# Mutating a helical minibinder against a Micrococcales alpha/beta fold hydrolase

The starting design was an 88-residue minibinder whose two helices and connecting loop lay against an alpha/beta fold hydrolase from Micrococcales.

Target sequence: MDATSAGTYFENHYAAMLDQWPDHEKREVEGRFGRTVALVAGPVGAPDLVLLHGRYTPSPSWAPLIQELATRYRVHAIDTMGEPGLSYNGGAPLCKRAHYPEWLGETLEGLGLGSVHLAGYSFGGWLAARFAIEQPQRLRSLTLLDPAQVFAPFSLRWMLQCVPPYLFPSESTVRRLFDWAGQGRGGHRGLVDLATSGMLSFRIRTPEAALISSKRLAELSVPTQQLIAEHTVVHDPQRALVGAARINSAVDSHLIRDSTHFLPYDQPAQVAGRLCALIDRTEAALAATRG

Starting binder sequence: MKKKKKKKEKKKIMLEMLEEYMKMVYEAFMEMLKRREKEWLEDSDDNSPEAIKEIKKYFAELRKEAKVITKEMEKEMKEEIKEYFKKE

Predicted structure:
Amino acid sequence: MDATSAGTYFENHYAAMLDQWPDHEKREVEGRFGRTVALVAGPVGAPDLVLLHGRYTPSPSWAPLIQELATRYRVHAIDTMGEPGLSYNGGAPLCKRAHYPEWLGETLEGLGLGSVHLAGYSFGGWLAARFAIEQPQRLRSLTLLDPAQVFAPFSLRWMLQCVPPYLFPSESTVRRLFDWAGQGRGGHRGLVDLATSGMLSFRIRTPEAALISSKRLAELSVPTQQLIAEHTVVHDPQRALVGAARINSAVDSHLIRDSTHFLPYDQPAQVAGRLCALIDRTEAALAATRG
Amino acid sequence: MKKKKKKKEKKKIMLEMLEEYMKMVYEAFMEMLKRREKEWLEDSDDNSPEAIKEIKKYFAELRKEAKVITKEMEKEMKEEIKEYFKKE
């Protein structure tokens, strides 16, 4: 689990959310940074889709989307190194932001994957965007789900609201943050429980996301879409939409109406639909060039 | 009378505790912004003096705004405390 004893508190919530998944298997990959675990579901031979979760919300959190996605794609939901979950940074320290693309590339090789479709949520969106810039040849398409620190910086209000649970980590401070971010919607209780147990049981020592420069984002060449939650509190949704249009007009931006930062839970059909549309369009285009 | 006086004293204590709490929150918030600025400067691909100046200017503006929104958060929490004691 991790270097500190997480105990059964986190493990129970991880398992409970994973119980909502279809048939899946766990795959372990050893690399320079340690052991990485992916939860794998879907047909062998279907297009490969890699999912990167947000801070404190490891791979079972894909529960609202995984049932539909796994009917169409071979899904690899990776527990990010250094986060609460089944992966463990037991090798070289993951202590620089540049290590994340290196770690992910090694993980994809260890899983035996060629080029893949990649989707990242929140912090996982930041990681996915960096990887796409650093190793575009590894990706067929990129979908960013309300990504942190990509086309818009964190809002000041978000950063302020993160202070109480940082200073005084507890069930109440963490739940208050998530309730505020979810704007009173009730559909993500399991996610909040998973995140709370992770925040109270683990100490994350890996680097935080820093805003990706406009210069680097302009270099993004992989077919890319971003899905921005209408009511996100993590950043200014309009700034994220305008930022993408200004910096890299090839990026396709979608505002997901009637959603918060928890858009996979608020609007699973809209999110899955957009993700599938880009993957299927890209696969069709690749098939045409082969023929 | 006794119950009403105890309730009033409890409200006063909670408002005083809130003030101390918000001082801690504000100080931690300012430290967080300082750390974010450092991280942004370290991760920048553009190290020109102009780019560095823009990042520093941006965070200087954020620090000015941080005081305002922290006071707004405190005001909101004060109202929550007042409403709690009105319901009884």

The binder's first helix covered a hydrophobic stretch of the target, with Phe29 against target Leu156, Met159, Leu160 and Val163. From the second helix, Leu62, Ile69 and Met73 joined the same patch. Around the binder's loop, Glu39, Asp43 and Asp45 formed salt bridges with target Arg97, Arg130 and Arg216, respectively. All structures and binding effects here were predicted by computation, and none was measured experimentally.

## M32L

Binder Met32, in the first helix, rested against target Val163. Changing it to leucine was predicted to be deleterious. Leu32 only grazed Val163, perhaps because its shorter, branched side chain lacked methionine's reach. The starting design remained the current lead.

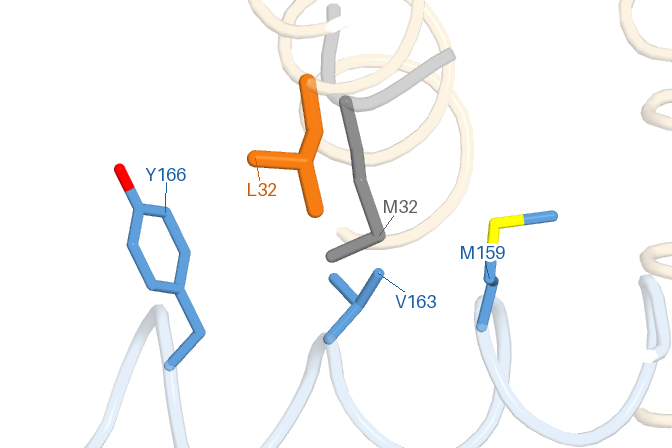
M32L is shown with the old side chain in gray, the new one in orange, and target Met159, Val163 and Tyr166 in blue. Here and below, any dashes link polar atoms that lie close in one sampled model; a bond that most other predictions lack is treated as absent in the text.

## M32Q

The next mutant replaced the same methionine beside target Val163 with glutamine. The modelled interface improved, and this became the current lead. Gln32 lay against target Met159 and hydrogen-bonded to its backbone, while binder Arg35 gained a salt bridge with target Glu208. Glutamine probably suited the site by combining methionine-like reach with a polar tip, neither of which leucine offered.

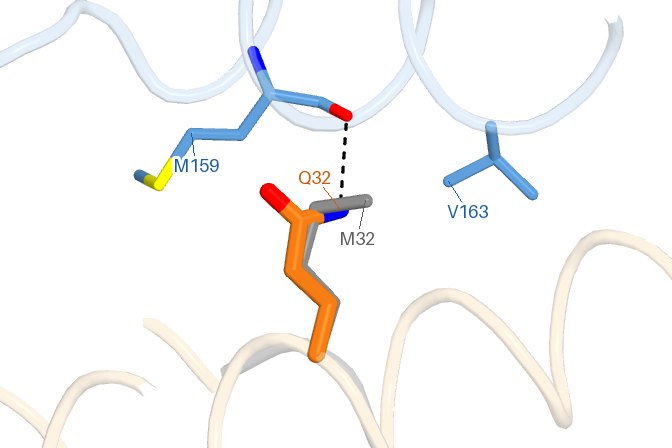
M32Q is shown beside target Met159 and Val163.

## E42D/D43E/L62I/E80A

Binder Glu42 had little contact with target Arg97, whereas Asp43 paired with both Arg97 and Arg130 and touched Ala210. In the second helix, Leu62 met target Leu156, and Glu80 formed a salt bridge with target Arg176. The predicted effect of mutating all four was strongly negative.

Glu43 retained only Arg97, Ile62 moved to target Met159, and Asp42 and Ala80 had no stable partners. Binder Gln32 and Leu33 also lost Met159. The missing salt bridges were a plausible cause, although no single mutation could be blamed.

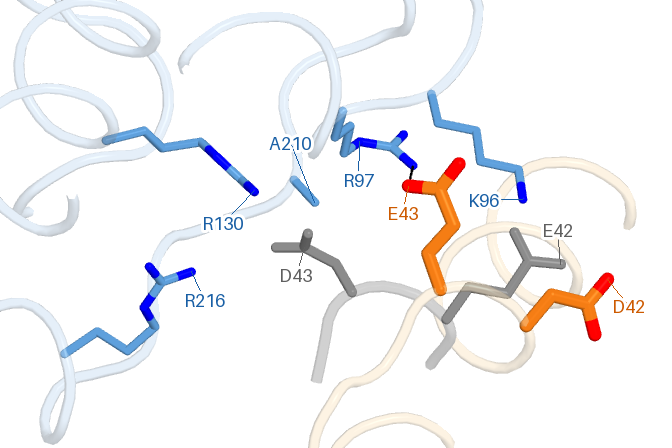
D43E and E42D are shown with target Lys96, Arg97, Arg130, Ala210 and Arg216.

## K75E

Binder Lys75, in the second helix, had no lasting contact with the target. Reversing its charge was predicted to be neutral. Glu75 found no partner either, which likely explained the tolerance, though binder Met73 lost contact with target Pro164. The mutation was not kept.

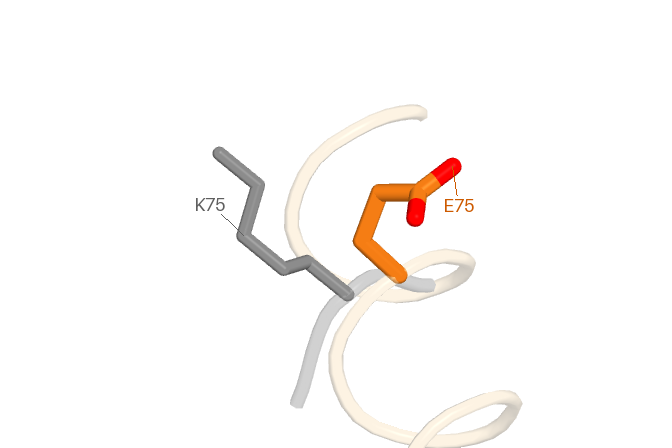
K75E is shown with no target residue near enough to draw.

## Y21L/Y58K/E65V/A66V

Binder Tyr21 leaned on target Phe168, Tyr58 brushed target Pro153, and Glu65 and Ala66 skimmed target Leu156. This mutant was expected to be a much weaker binder than the current lead.

It could not be placed reliably on the target, so no new contacts could explain the result. Removing two aromatic side chains and adding two valines, which favor helices poorly, may have disturbed both packing and fold.

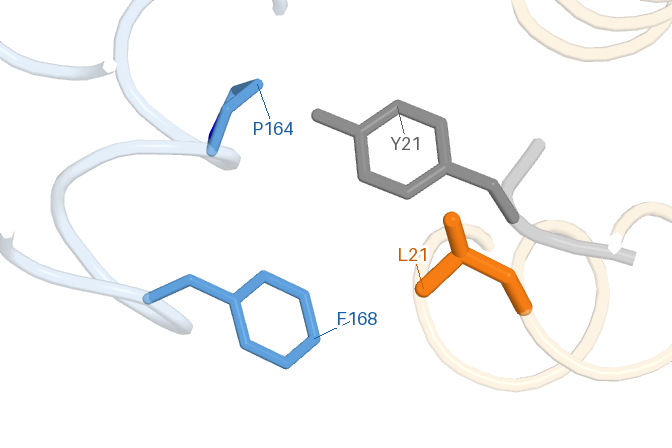
Y21L is shown with target Pro164 and Phe168.

## I69V

Binder Ile69 sat against target Leu156 and Leu160. Trimming it to valine left the modelled interaction essentially unchanged, and the current lead stayed.

Val69 still reached both leucines and added target Arg157. Binder Leu62 and Met73 gained contacts, while Gln32 and Leu33 lost theirs with target Met159, including the hydrogen bond. These gains and losses may have offset each other.

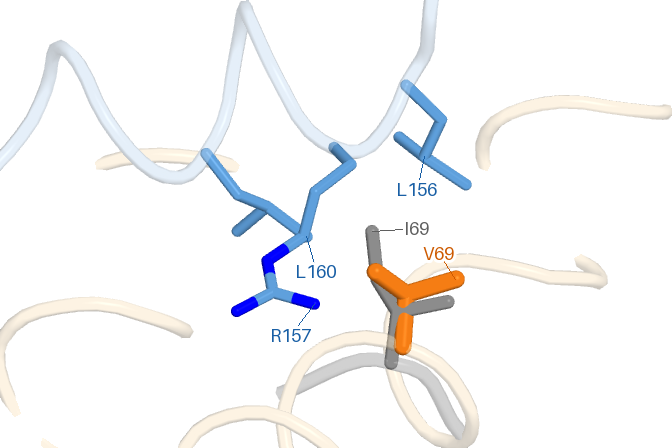
I69V is shown among target Leu156, Arg157 and Leu160.

## Y21F/L33N/D43R/E72P

In the current lead, Tyr21 contacted target Phe168, Leu33 covered target Leu156 and Met159, Asp43 bridged target Arg97 and Arg130, and Glu72 just reached target Arg157. Together, these mutations were predicted to be highly deleterious.

No dependable binding pose emerged. Arginine facing arginines, a polar residue on a hydrophobic patch and proline within a helix were all reasonable suspects, but their effects could not be separated.

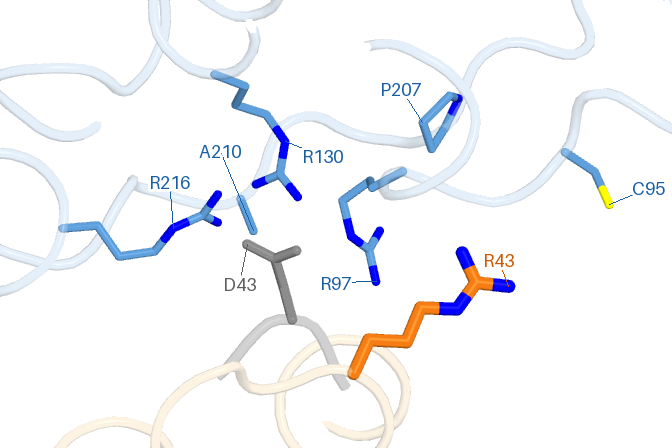
D43R is shown with the mutant overlaid on the earlier pose, near target residues including Arg97, Arg130 and Arg216.

## E42R

Binder Glu42, at the end of the first helix, made only marginal contact with target Arg97. Substituting arginine had no appreciable predicted effect and was not carried forward.

Arg42 put a positive charge near Arg97, and binder Arg36 traded its contacts with target Met159 and Glu208 for a hydrogen bond to the backbone of target Ala209. The position was probably peripheral enough to tolerate the repulsion.

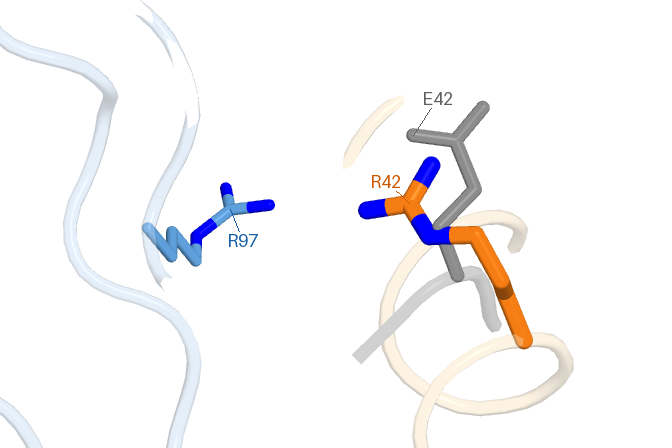
E42R is shown next to target Arg97.

## F29L/E39R/E65Y/I69V

Binder Phe29 spanned the hydrophobic patch, and Glu39 held target Arg97 through a salt bridge and a backbone hydrogen bond. Binder Glu65 grazed target Leu156, while Ile69 touched Leu156 and Leu160. With all four replaced, the modelled interface deteriorated sharply.

The binder shifted, leaving Leu29 with only target Val163 and Val69 with only Leu160. Arg39 paired with target Glu208, and Tyr65 settled on both target leucines. Since I69V alone had been neutral, the damage likely came from the other mutations or from the combination.

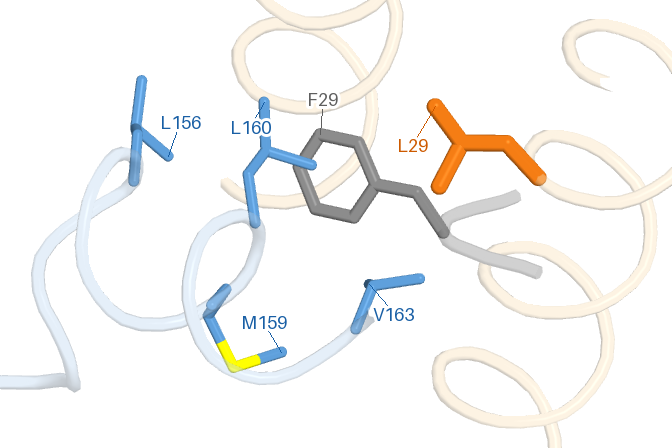
F29L is shown against target Leu156, Met159, Leu160 and Val163.

## M24I/R36K/I55V/K82I

Binder Met24 touched target Phe168, and Arg36 lay across target Phe154 and Met159 while pairing with Glu208. Binder Ile55 and Lys82 had no persistent target contacts. The combination was predicted to be beneficial, so all four joined M32Q in the current lead.

Ile24 only brushed target Leu167 and Phe168, Lys36 kept Met159 and Glu208, and Val55 and Ile82 stayed off the interface. Binder Asp43 gained contact with target Lys96 and backbone hydrogen bonds with Arg97. Better seating of the loop may have outweighed two losses: Glu39's salt bridge and Gln32's hold on Met159. The responsible mutation remained unclear.

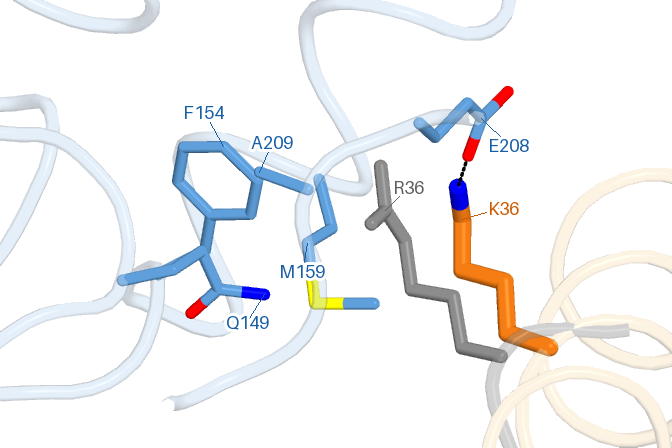
R36K is shown with target Gln149, Phe154, Met159, Glu208 and Ala209.

## D45E

In the binder's loop, Asp45 now hydrogen-bonded to the side chain and backbone of target Ser213 and rested against Arg216. The modelled interaction got weaker with glutamate, which was not retained.

Glu45 touched target Lys215 instead, and binder Asp43 lost target Lys96. With charge unchanged, the extra methylene probably spoiled the hydrogen-bond geometry.

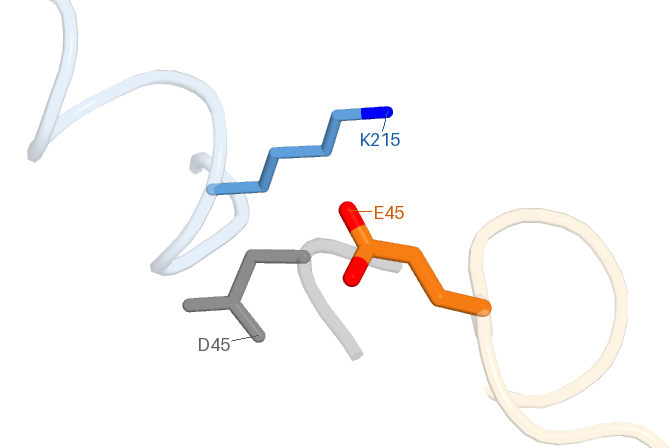
D45E is shown near target Lys215, with the old binder overlaid on the new pose.

## K8E/E39S/W40Y/E65N

Binder Lys8 had no regular target partner, and Glu65 scarcely met target Leu156. Binder Glu39 bonded through its backbone to target Arg97 but sat near the like-charged Glu208, while Trp40 covered target Gln149, Ala210 and Leu211. This mutant was expected to bind about as well as the current lead, which stayed in place.

Ser39 kept the backbone bond and added another hydrogen bond to Arg97. Tyr40 hydrogen-bonded to Gln149 and kept Ala210 but lost Leu211. Glu8 and Asn65 gained no contacts. New polar bonds and reduced repulsion may have balanced the lost packing.

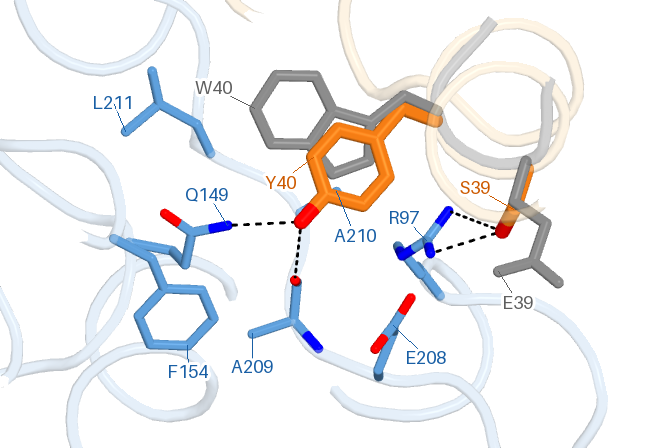
W40Y and E39S are shown with target residues including Arg97, Gln149, Glu208, Ala210 and Leu211.

## W40Y

Binder Trp40, lying over target Gln149, Ala210 and Leu211, was then changed alone. The predicted effect was negative.

Tyr40 hydrogen-bonded to Gln149 and the backbone of target Ala209, but again lost Leu211, and binder Asp45 let go of target Ser213. The new bonds apparently could not replace the larger ring. Something else in the previous mutant had likely compensated, possibly E39S, though that was never tested alone.

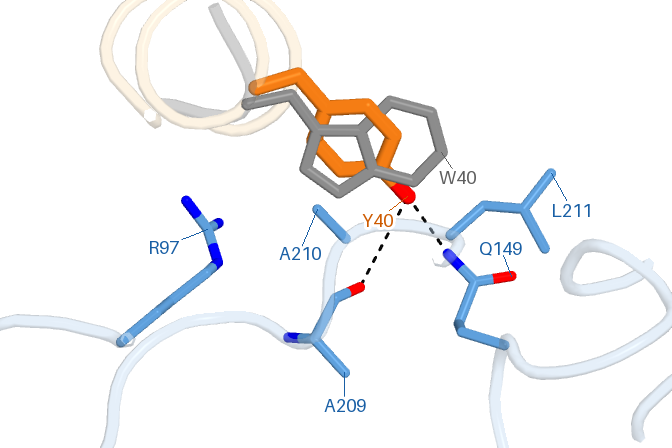
W40Y is shown with target Arg97, Gln149, Ala209, Ala210 and Leu211.

## F29E

Binder Phe29 still contacted target Leu156, Met159, Leu160 and Val163. The glutamate mutant was expected to be a weaker binder and was set aside. Glu29 kept the other partners but lost Leu156, and placing a carboxylate among hydrophobic side chains probably carried a desolvation cost.

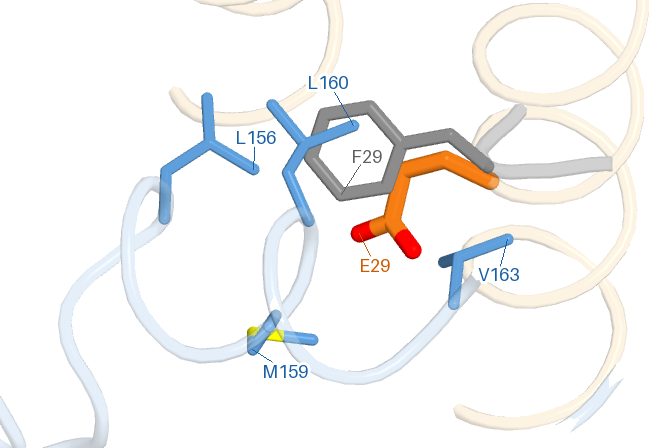
F29E is shown facing target Leu156, Met159, Leu160 and Val163.

## The final design: M24I/M32Q/R36K/I55V/K82I

The best design overall combined M32Q with M24I/R36K/I55V/K82I. Its interface was modelled with confidence, and it was expected to be a stronger binder than the starting design.

Final binder sequence: MKKKKKKKEKKKIMLEMLEEYMKIVYEAFMEQLKRKEKEWLEDSDDNSPEAIKEVKKYFAELRKEAKVITKEMEKEMKEEIIEYFKKE

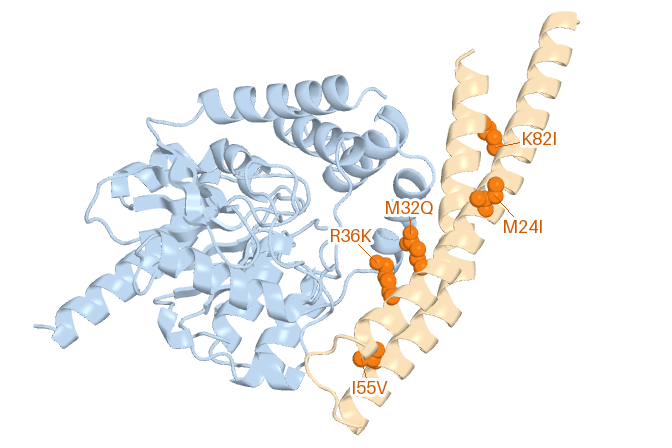
The final complex is shown with the target in pale blue, the binder in pale orange, and side chains that differ from the start as orange spheres.

## What this target wants from a binder

The predictions favored hydrophobic coverage of target Leu156, Met159, Leu160 and Val163, centered on binder Phe29 and supported by Val25, Leu33, Leu62, Ile69 and Met73. Valine was tolerated at binder position 69. At position 32, glutamine was preferred to methionine or leucine, although its hydrogen bond did not persist. Tryptophan was preferred to tyrosine at position 40, where it reached target Leu211.

Around that core, the favored designs used complementary polar groups: a positive residue at binder position 36 for target Glu208, Asp43 for target Arg97, the short Asp45 for target Ser213, and Glu76 and Glu80 for target Arg157 and Arg176. Binder positions 42 and 75 tolerated charge reversal.

The predictions argued against an acid at position 29 or a longer one at 45. Less certainly, because these came in groups, they also disfavored shrinking Phe29, replacing Asp43 and putting proline in the second helix.